# Fitting a minibinder to an acyl carrier protein

This site on a Burkholderiaceae acyl carrier protein poses a mixed chemical problem. Acidic side chains lie beside a greasy helix that ends in basic residues, so a binder must cover nonpolar surface while accommodating charges of both signs.

The target sequence is: MDDRHIWEALEAFVRQEAAVSSKRQITVDTSLTDDLGQTGDDADIFMERFFARFEVERGDYDFGRYFLMEGEGFLYHVVRKFILRKPHTFKRDALTVGMLCKAVSLGVWDSAAIKS

The starting binder, with 74 residues and four helices, is: SIVYIILYILYSMGMSDKKVFRFLFQVFLEAGGDPEIAQELYKHRDDPIALRILIEEVNELFEKILAKNEKENN

A model of the two together, with the target as the first chain:
Amino acid sequence: MDDRHIWEALEAFVRQEAAVSSKRQITVDTSLTDDLGQTGDDADIFMERFFARFEVERGDYDFGRYFLMEGEGFLYHVVRKFILRKPHTFKRDALTVGMLCKAVSLGVWDSAAIKS
Amino acid sequence: SIVYIILYILYSMGMSDKKVFRFLFQVFLEAGGDPEIAQELYKHRDDPIALRILIEEVNELFEKILAKNEKENN
């Protein structure tokens, strides 16, 4: 499937799964979290369905790199701070629709290749 | 142990086994869990046996971390 067909299928998937209005533009820079509000359980379901729908292998996909937890997030923060003694500051990478498209083209989630 | 207190809290919040696995898997990774063990556990994430193993792995990591923290405080 060429890039135009990949993009068309991916855009339709994103509109359906994130409930994006037909009036709203989806571009390669559209962020799943910042623009489409995908966090916690919704983000987990979205990505699970994405991997299944486009037959993309998980590779090095790491939920915590891209998405916030929800209600359990406070407990996770407590565990990180008081047991793991991790600093409060850590970076969470943006996950854009363009990155999803790259993952479909590669057939596997390779975080280094997709981010570029 | 602390991991079982965490489990009690998570299940008291109404979390499914799938959500509990996700939580502990993130803890395992951040606690310095062996990447090869992580890959094998994730491969079998729908198997209740994998969740039991993950719980024990996190428990072992916590014990090591807490023992190290006590040594540094002395």

All structures and binding outcomes here are computed rather than measured, and experiments might disagree. Each mutant is built from and compared with the template, the best design so far. Substitutions are always in the binder and carry forward only when the mutant becomes the template.

## L10Q + A31Y

Binder L10 rests against target L75, while A31 grazes target L84. The predicted verdict is a large loss. The mutant cannot be placed reliably, so its contacts are unknown. A polar glutamine beside leucine, or a bulky ring replacing a methyl, could each be costly.

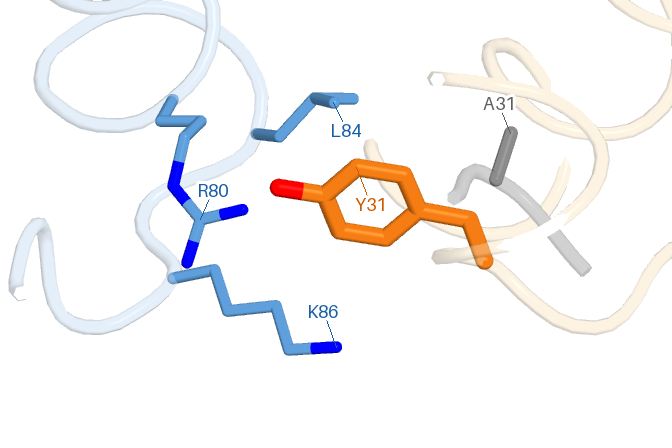
A31Y near target R80, L84 and K86, with the old side chain gray, the new one orange and target residues blue. Here and below, any dashes link polar atoms that lie close in one sampled model; a bond that most other predictions lack is treated as absent in the text.

## E30W + Y42Q

Binder E30 hydrogen-bonds to target Y76 and K86 and forms a salt bridge with target R80; Y42 leans on target R58. Our model suggests that this pair hinders recognition. No dependable pose emerges, but tryptophan cannot supply the negative charge that suits this basic patch.

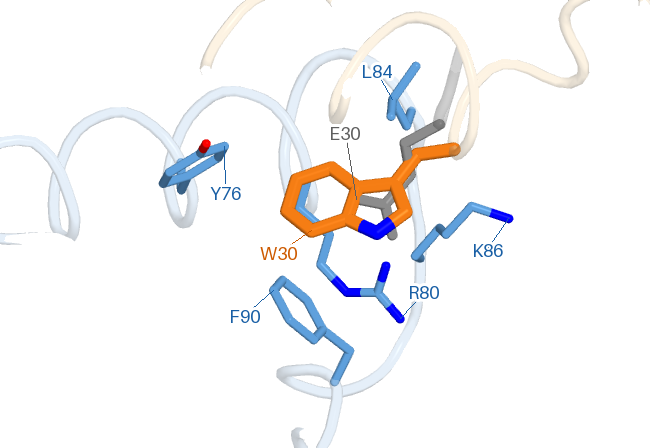
E30W beside target Y76, R80, L84 and K86.

## Q26M + Y42A

Binder Q26 hydrogen-bonds to target D62 and the G64 backbone, and Y42 lies against target R58. With both replaced, the binder is predicted to bind more readily and becomes the template. M26 nestles among target F63, G64, M69 and Y76. A42 hardly reaches target R58, which binder R45 now contacts. Nonpolar packing or relief of crowding could explain the gain.

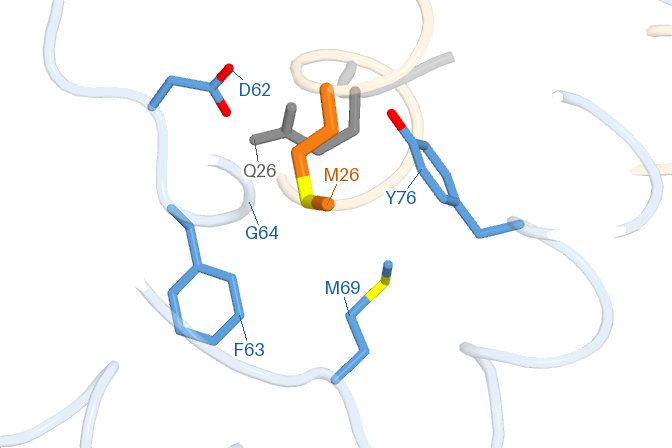
Q26M among target D62, F63, G64, M69 and Y76.

## Q39R + R45Y

Binder Q39 touches target G59 and D60, while R45 sits close to target R58. The computed verdict is a gain, and both substitutions are kept. R39 touches target G59, and Y45 rests on target R58 while hydrogen-bonding to target E48. Trading like-charge repulsion for a hydrogen bond plausibly helps, though R39 may also suit its acidic surroundings.

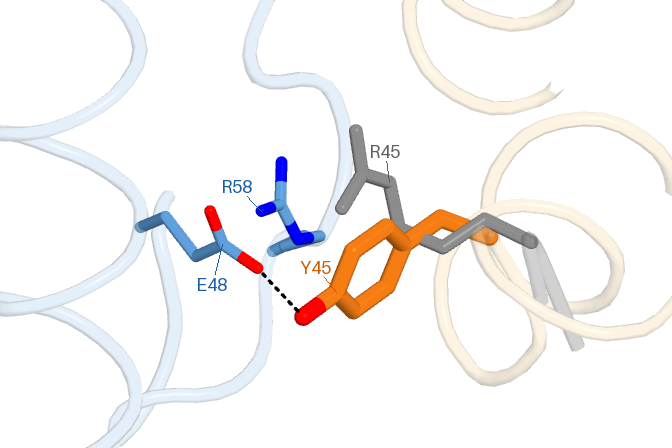
R45Y beside target E48 and R58.

## I2Y + R39S

Binder I2 meets target I83, and R39 meets target G59. Our model suggests that these substitutions impair recognition. Y2 still reaches target I83, but S39 almost loses contact, and binder N69 loses its hydrogen bond to the target I83 backbone. Either loss might matter.

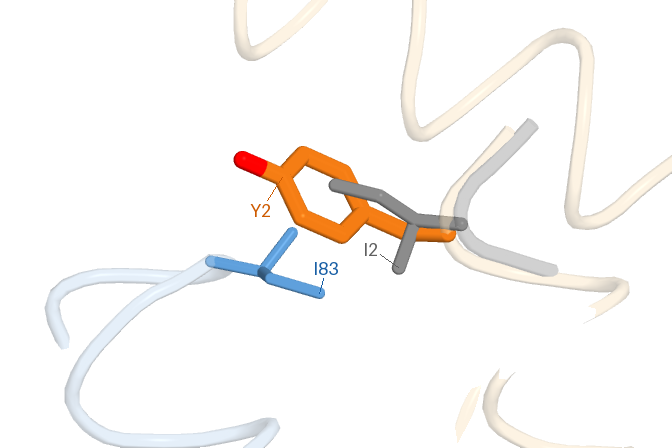
I2Y beside target I83.

## V27L + R39D

Binder V27 fits against target Y76 and V79, with R39 against target G59. This mutant is expected to bind much less readily. L27 keeps the same partners, D39 has no lasting contact, and binder E30 loses its salt bridge to target K86. Leucine may shift helix 2, while nearby target acids may repel aspartate.

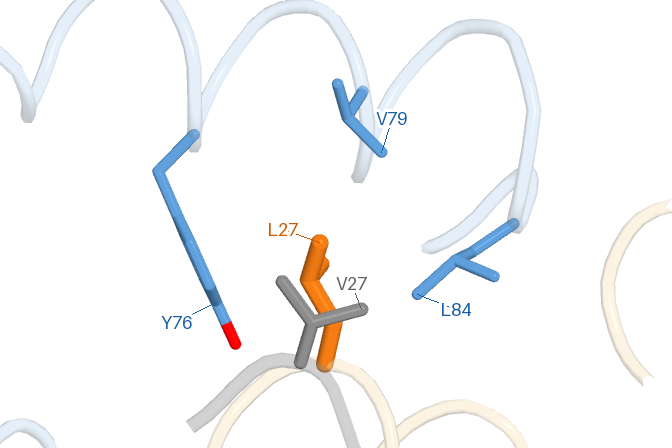
V27L near target Y76, V79 and L84.

## A42Y + N73E

Binder A42 skims target R58 and G59, and N73 hydrogen-bonds to target R85. The prediction is a loss. Y42 reaches target R58 and Y61, and E73 pairs with target R85, but binder N69 loses its bond to the target I83 backbone. Added contacts need not improve a design.

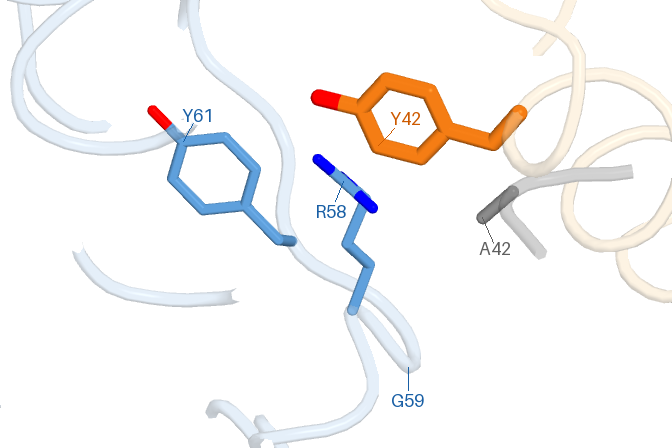
A42Y near target R58, G59 and Y61.

## M26Q + K71E

Binder M26 lies against target F63, M69 and Y76; K71 has no stable target partner. Our model suggests poorer recognition. Q26 retains target M69 and Y76 but trades F63 for D62 and G64, and binder E30 loses its salt bridge to target K86. Weaker nonpolar packing is plausible, although the charge reversal could contribute.

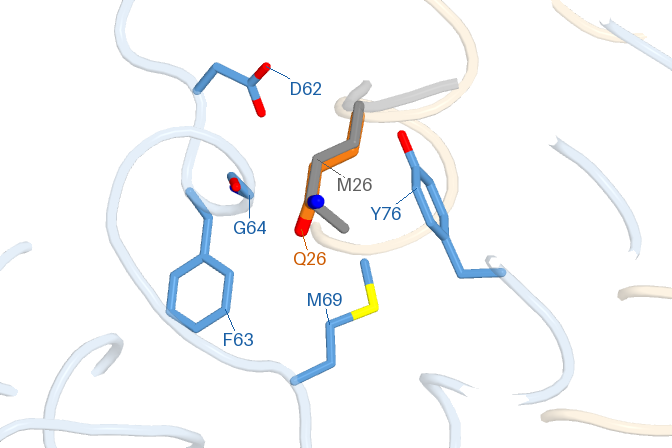
M26Q among target D62, F63, G64, M69 and Y76.

## M26K + L54Q

Binder M26 again starts against target F63, M69 and Y76, while L54 lacks a steady target contact. The binder is now predicted to bind less readily. K26 forms a salt bridge with target D62 but leaves target F63. Partly burying a charge may be expensive, or Q54 may disturb the binder's own packing.

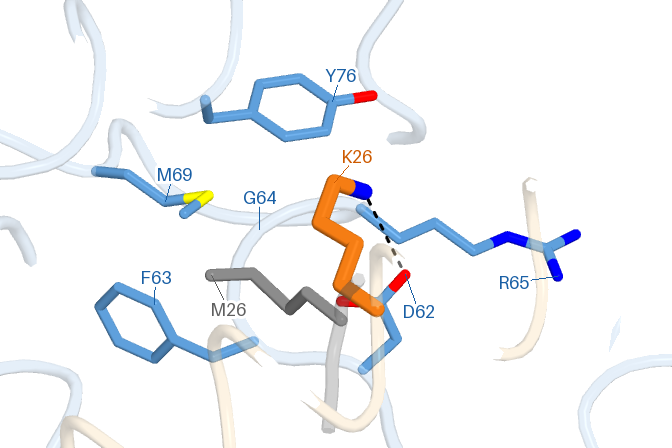
M26K near target D62, F63, M69 and Y76.

## R22W + I65Y

Binder R22 forms salt bridges with target D44 and E72 and touches target F63; I65 brushes target I83 and L84. The modelled verdict is a large loss, with no trustworthy pose. Removing the cation from an acidic cluster is the likeliest cause, but Y65 is not tested alone.

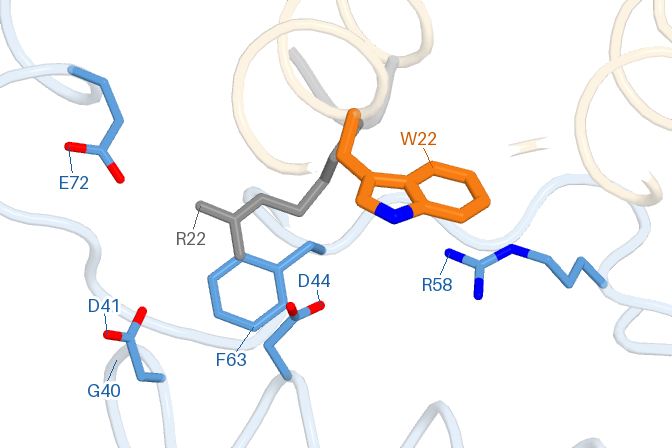
R22W near target D41, D44, F63 and E72.

## F62I + N69R

On binder helix 4, F62 covers target V79 and I83, while N69 bonds to the target I83 backbone and touches target R85. Our model suggests enhanced recognition, so this becomes the template. I62 retains only target I83, and R69 keeps asparagine's contacts despite facing a like charge. Binder R39 gains a salt bridge to target E57, but the local contacts do not explain the improvement.

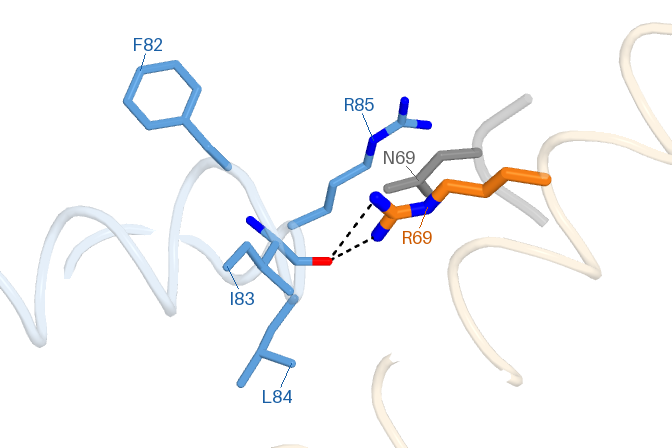
N69R beside target F82, I83, L84 and R85.

## R22N + F23N

Binder R22 pairs with target D44 and E72, and F23 lies across target E72, L75 and Y76. With two asparagines, the binder is expected to bind far less readily, and its placement is uncertain. Short neutral amides probably replace neither the charge nor the aromatic surface.

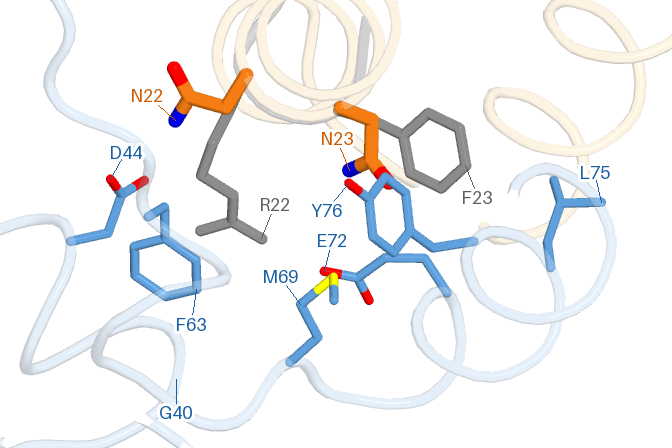
R22N + F23N laid onto the template's pose, near target D44, E72, L75 and Y76.

## V27L + Y45R

Binder V27 contacts target Y76 and V79, and Y45 engages target E48 and R58. The computed verdict is a loss. L27 adds target L84. R45 bridges to target D44 but gives up the E48 hydrogen bond and brings positive charge beside R58. Both mutants carrying L27 fare poorly, hinting that valine fits better, though neither isolates it.

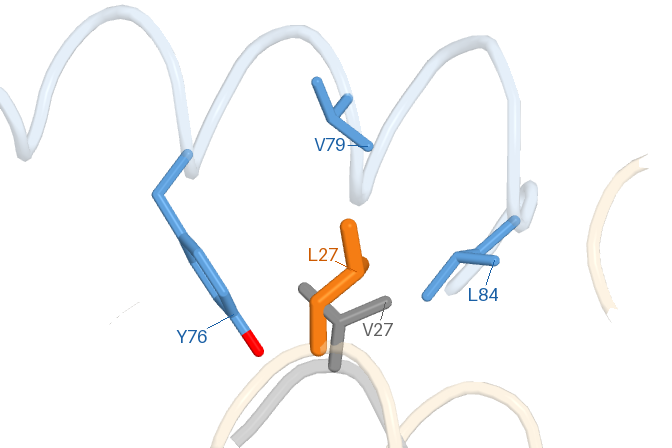
V27L beside target Y76, V79 and L84.

## Y45R + R69N

Binder Y45 hydrogen-bonds to target E48, and R69 to the target I83 backbone. Our model suggests that restoring the starting residues hinders recognition. Both bonds disappear, with R45 beside target R58 and N69 against target R85. The result fits the idea that adjacent arginines at binder 45 and target 58 are unfavorable.

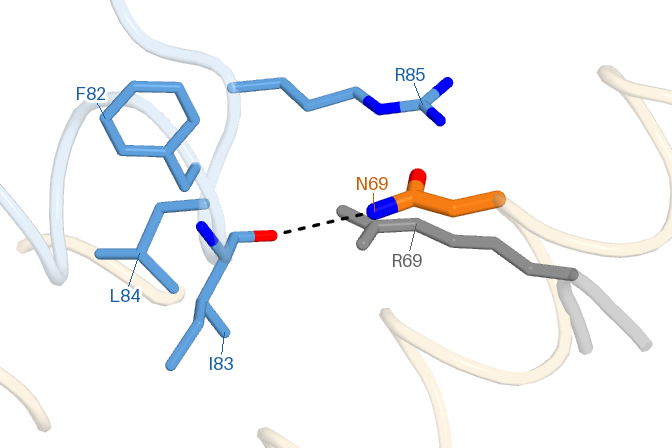
R69N beside target F82, I83, L84 and R85.

## F23M + F25W

Binder F23 spans target E72, L75 and Y76, whereas F25 only skirts target G59 to Y61. This mutant is predicted to bind much less readily. M23 loses target E72, W25 settles against target D60 to D62, and binder M26 and L29 each lose a partner. The changed bulk may unseat helix 2.

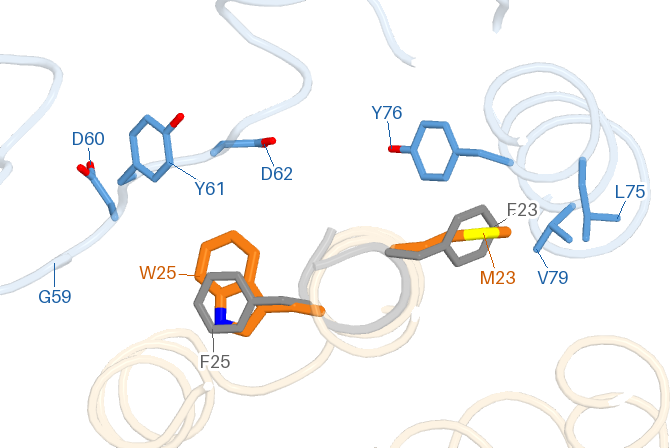
F23M + F25W near target D60, Y61, D62, L75 and Y76.

## K19L + R69H

Binder K19 forms a salt bridge with target D41, and R69 engages target I83 and R85. The predicted verdict is a large loss. H69 keeps both partners and adds a hydrogen bond to target R85, while L19 scarcely reaches target D41 and D44. The missing salt bridge is therefore the stronger suspect.

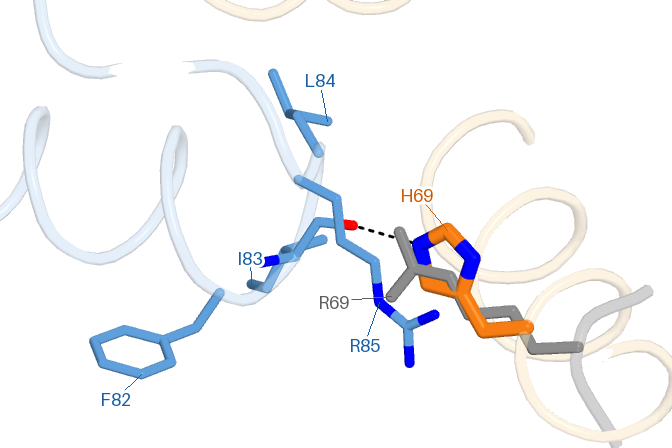
R69H beside target F82, I83, L84 and R85.

## F25Y + A42D

Binder F25 and A42 both lightly touch the target loop around G59. Our model suggests that recognition suffers greatly. Y25 bonds to the target G59 backbone, and D42 only grazes target R58. Meanwhile binder R22 leaves target D44 and F63 and approaches target R58, so the damage may be indirect.

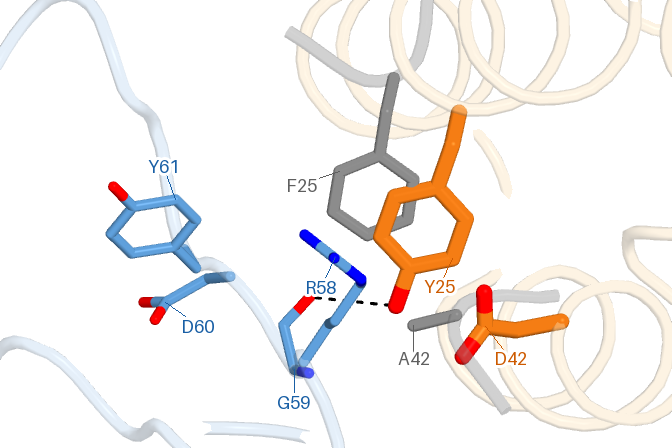
F25Y + A42D near target R58, G59, D60 and Y61.

## M26T + I37K

Binder M26 contacts target D62, F63, M69 and Y76; I37 has no persistent target partner. The mutant is predicted to bind more readily and becomes the template. T26 hydrogen-bonds to target D62 and the G64 backbone while still touching M69 and Y76, and binder R22 gains a bridge to target D41. Compact threonine may combine bonding and packing more snugly than glutamine, though K37's charge could also help.

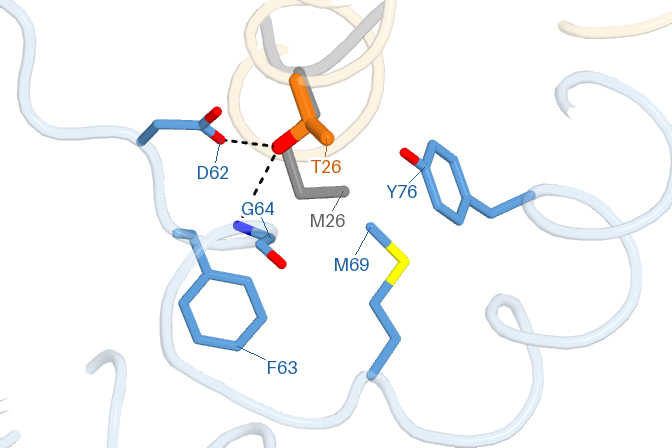
M26T among target D62, F63, G64, M69 and Y76.

## F23Y + E30R

Binder F23 sits among target M69, E72, L75 and Y76, and E30 pairs with target R80 and K86. The modelled verdict is a large loss. Y23 keeps its neighbors and bonds to the target Y76 backbone. R30 finds target D62 but loses both original salt bridges and lies near target R80, making charge reversal the likelier cause.

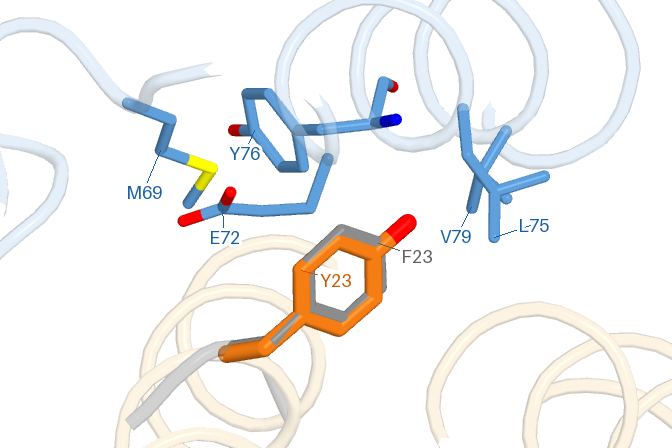
F23Y among target M69, E72, L75, Y76 and V79.

## What this target wants

The best design carries Q26T + I37K + Q39R + Y42A + R45Y + F62I + N69R and is predicted to be far better than the start, with a confidently modelled interface.

Its sequence is: SIVYIILYILYSMGMSDKKVFRFLFTVFLEAGGDPEKARELAKHYDDPIALRILIEEVNELIEKILAKREKENN

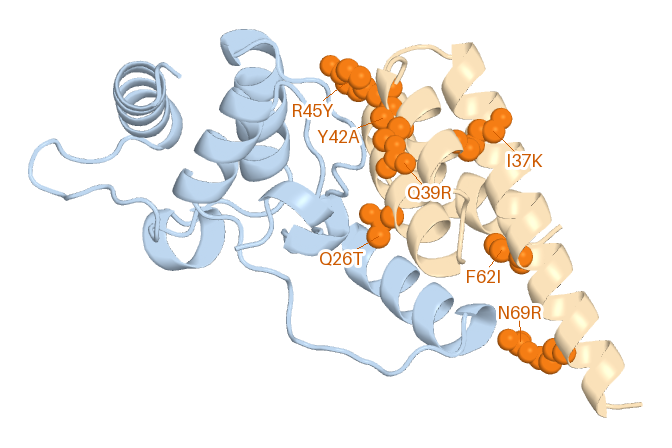
The final complex, with the target pale blue, the binder pale orange and side chains that differ from the start as orange spheres.

The predictions favor a binder whose helix 2 follows the target's chemistry. Cationic K19 and R22 meet the cluster of target D41, D44 and E72. Aromatic F23 and compact V27 cover the target helix around L75, Y76 and V79, helped by nonpolar helix 1 residues such as L10. Anionic E30 faces target R80 and K86. At binder position 26, designs with threonine or methionine fare better than those with glutamine or lysine.

Around this core, the predictions favor binder arginines at 39 and 69, alanine at 42, and tyrosine at 45 to span target E48 and R58. They disfavor removing or reversing the matched charges, losing the ring at 23, enlarging 27, and adding acids at 39 or 42. Because every mutant carries two substitutions, each single-position preference remains an inference.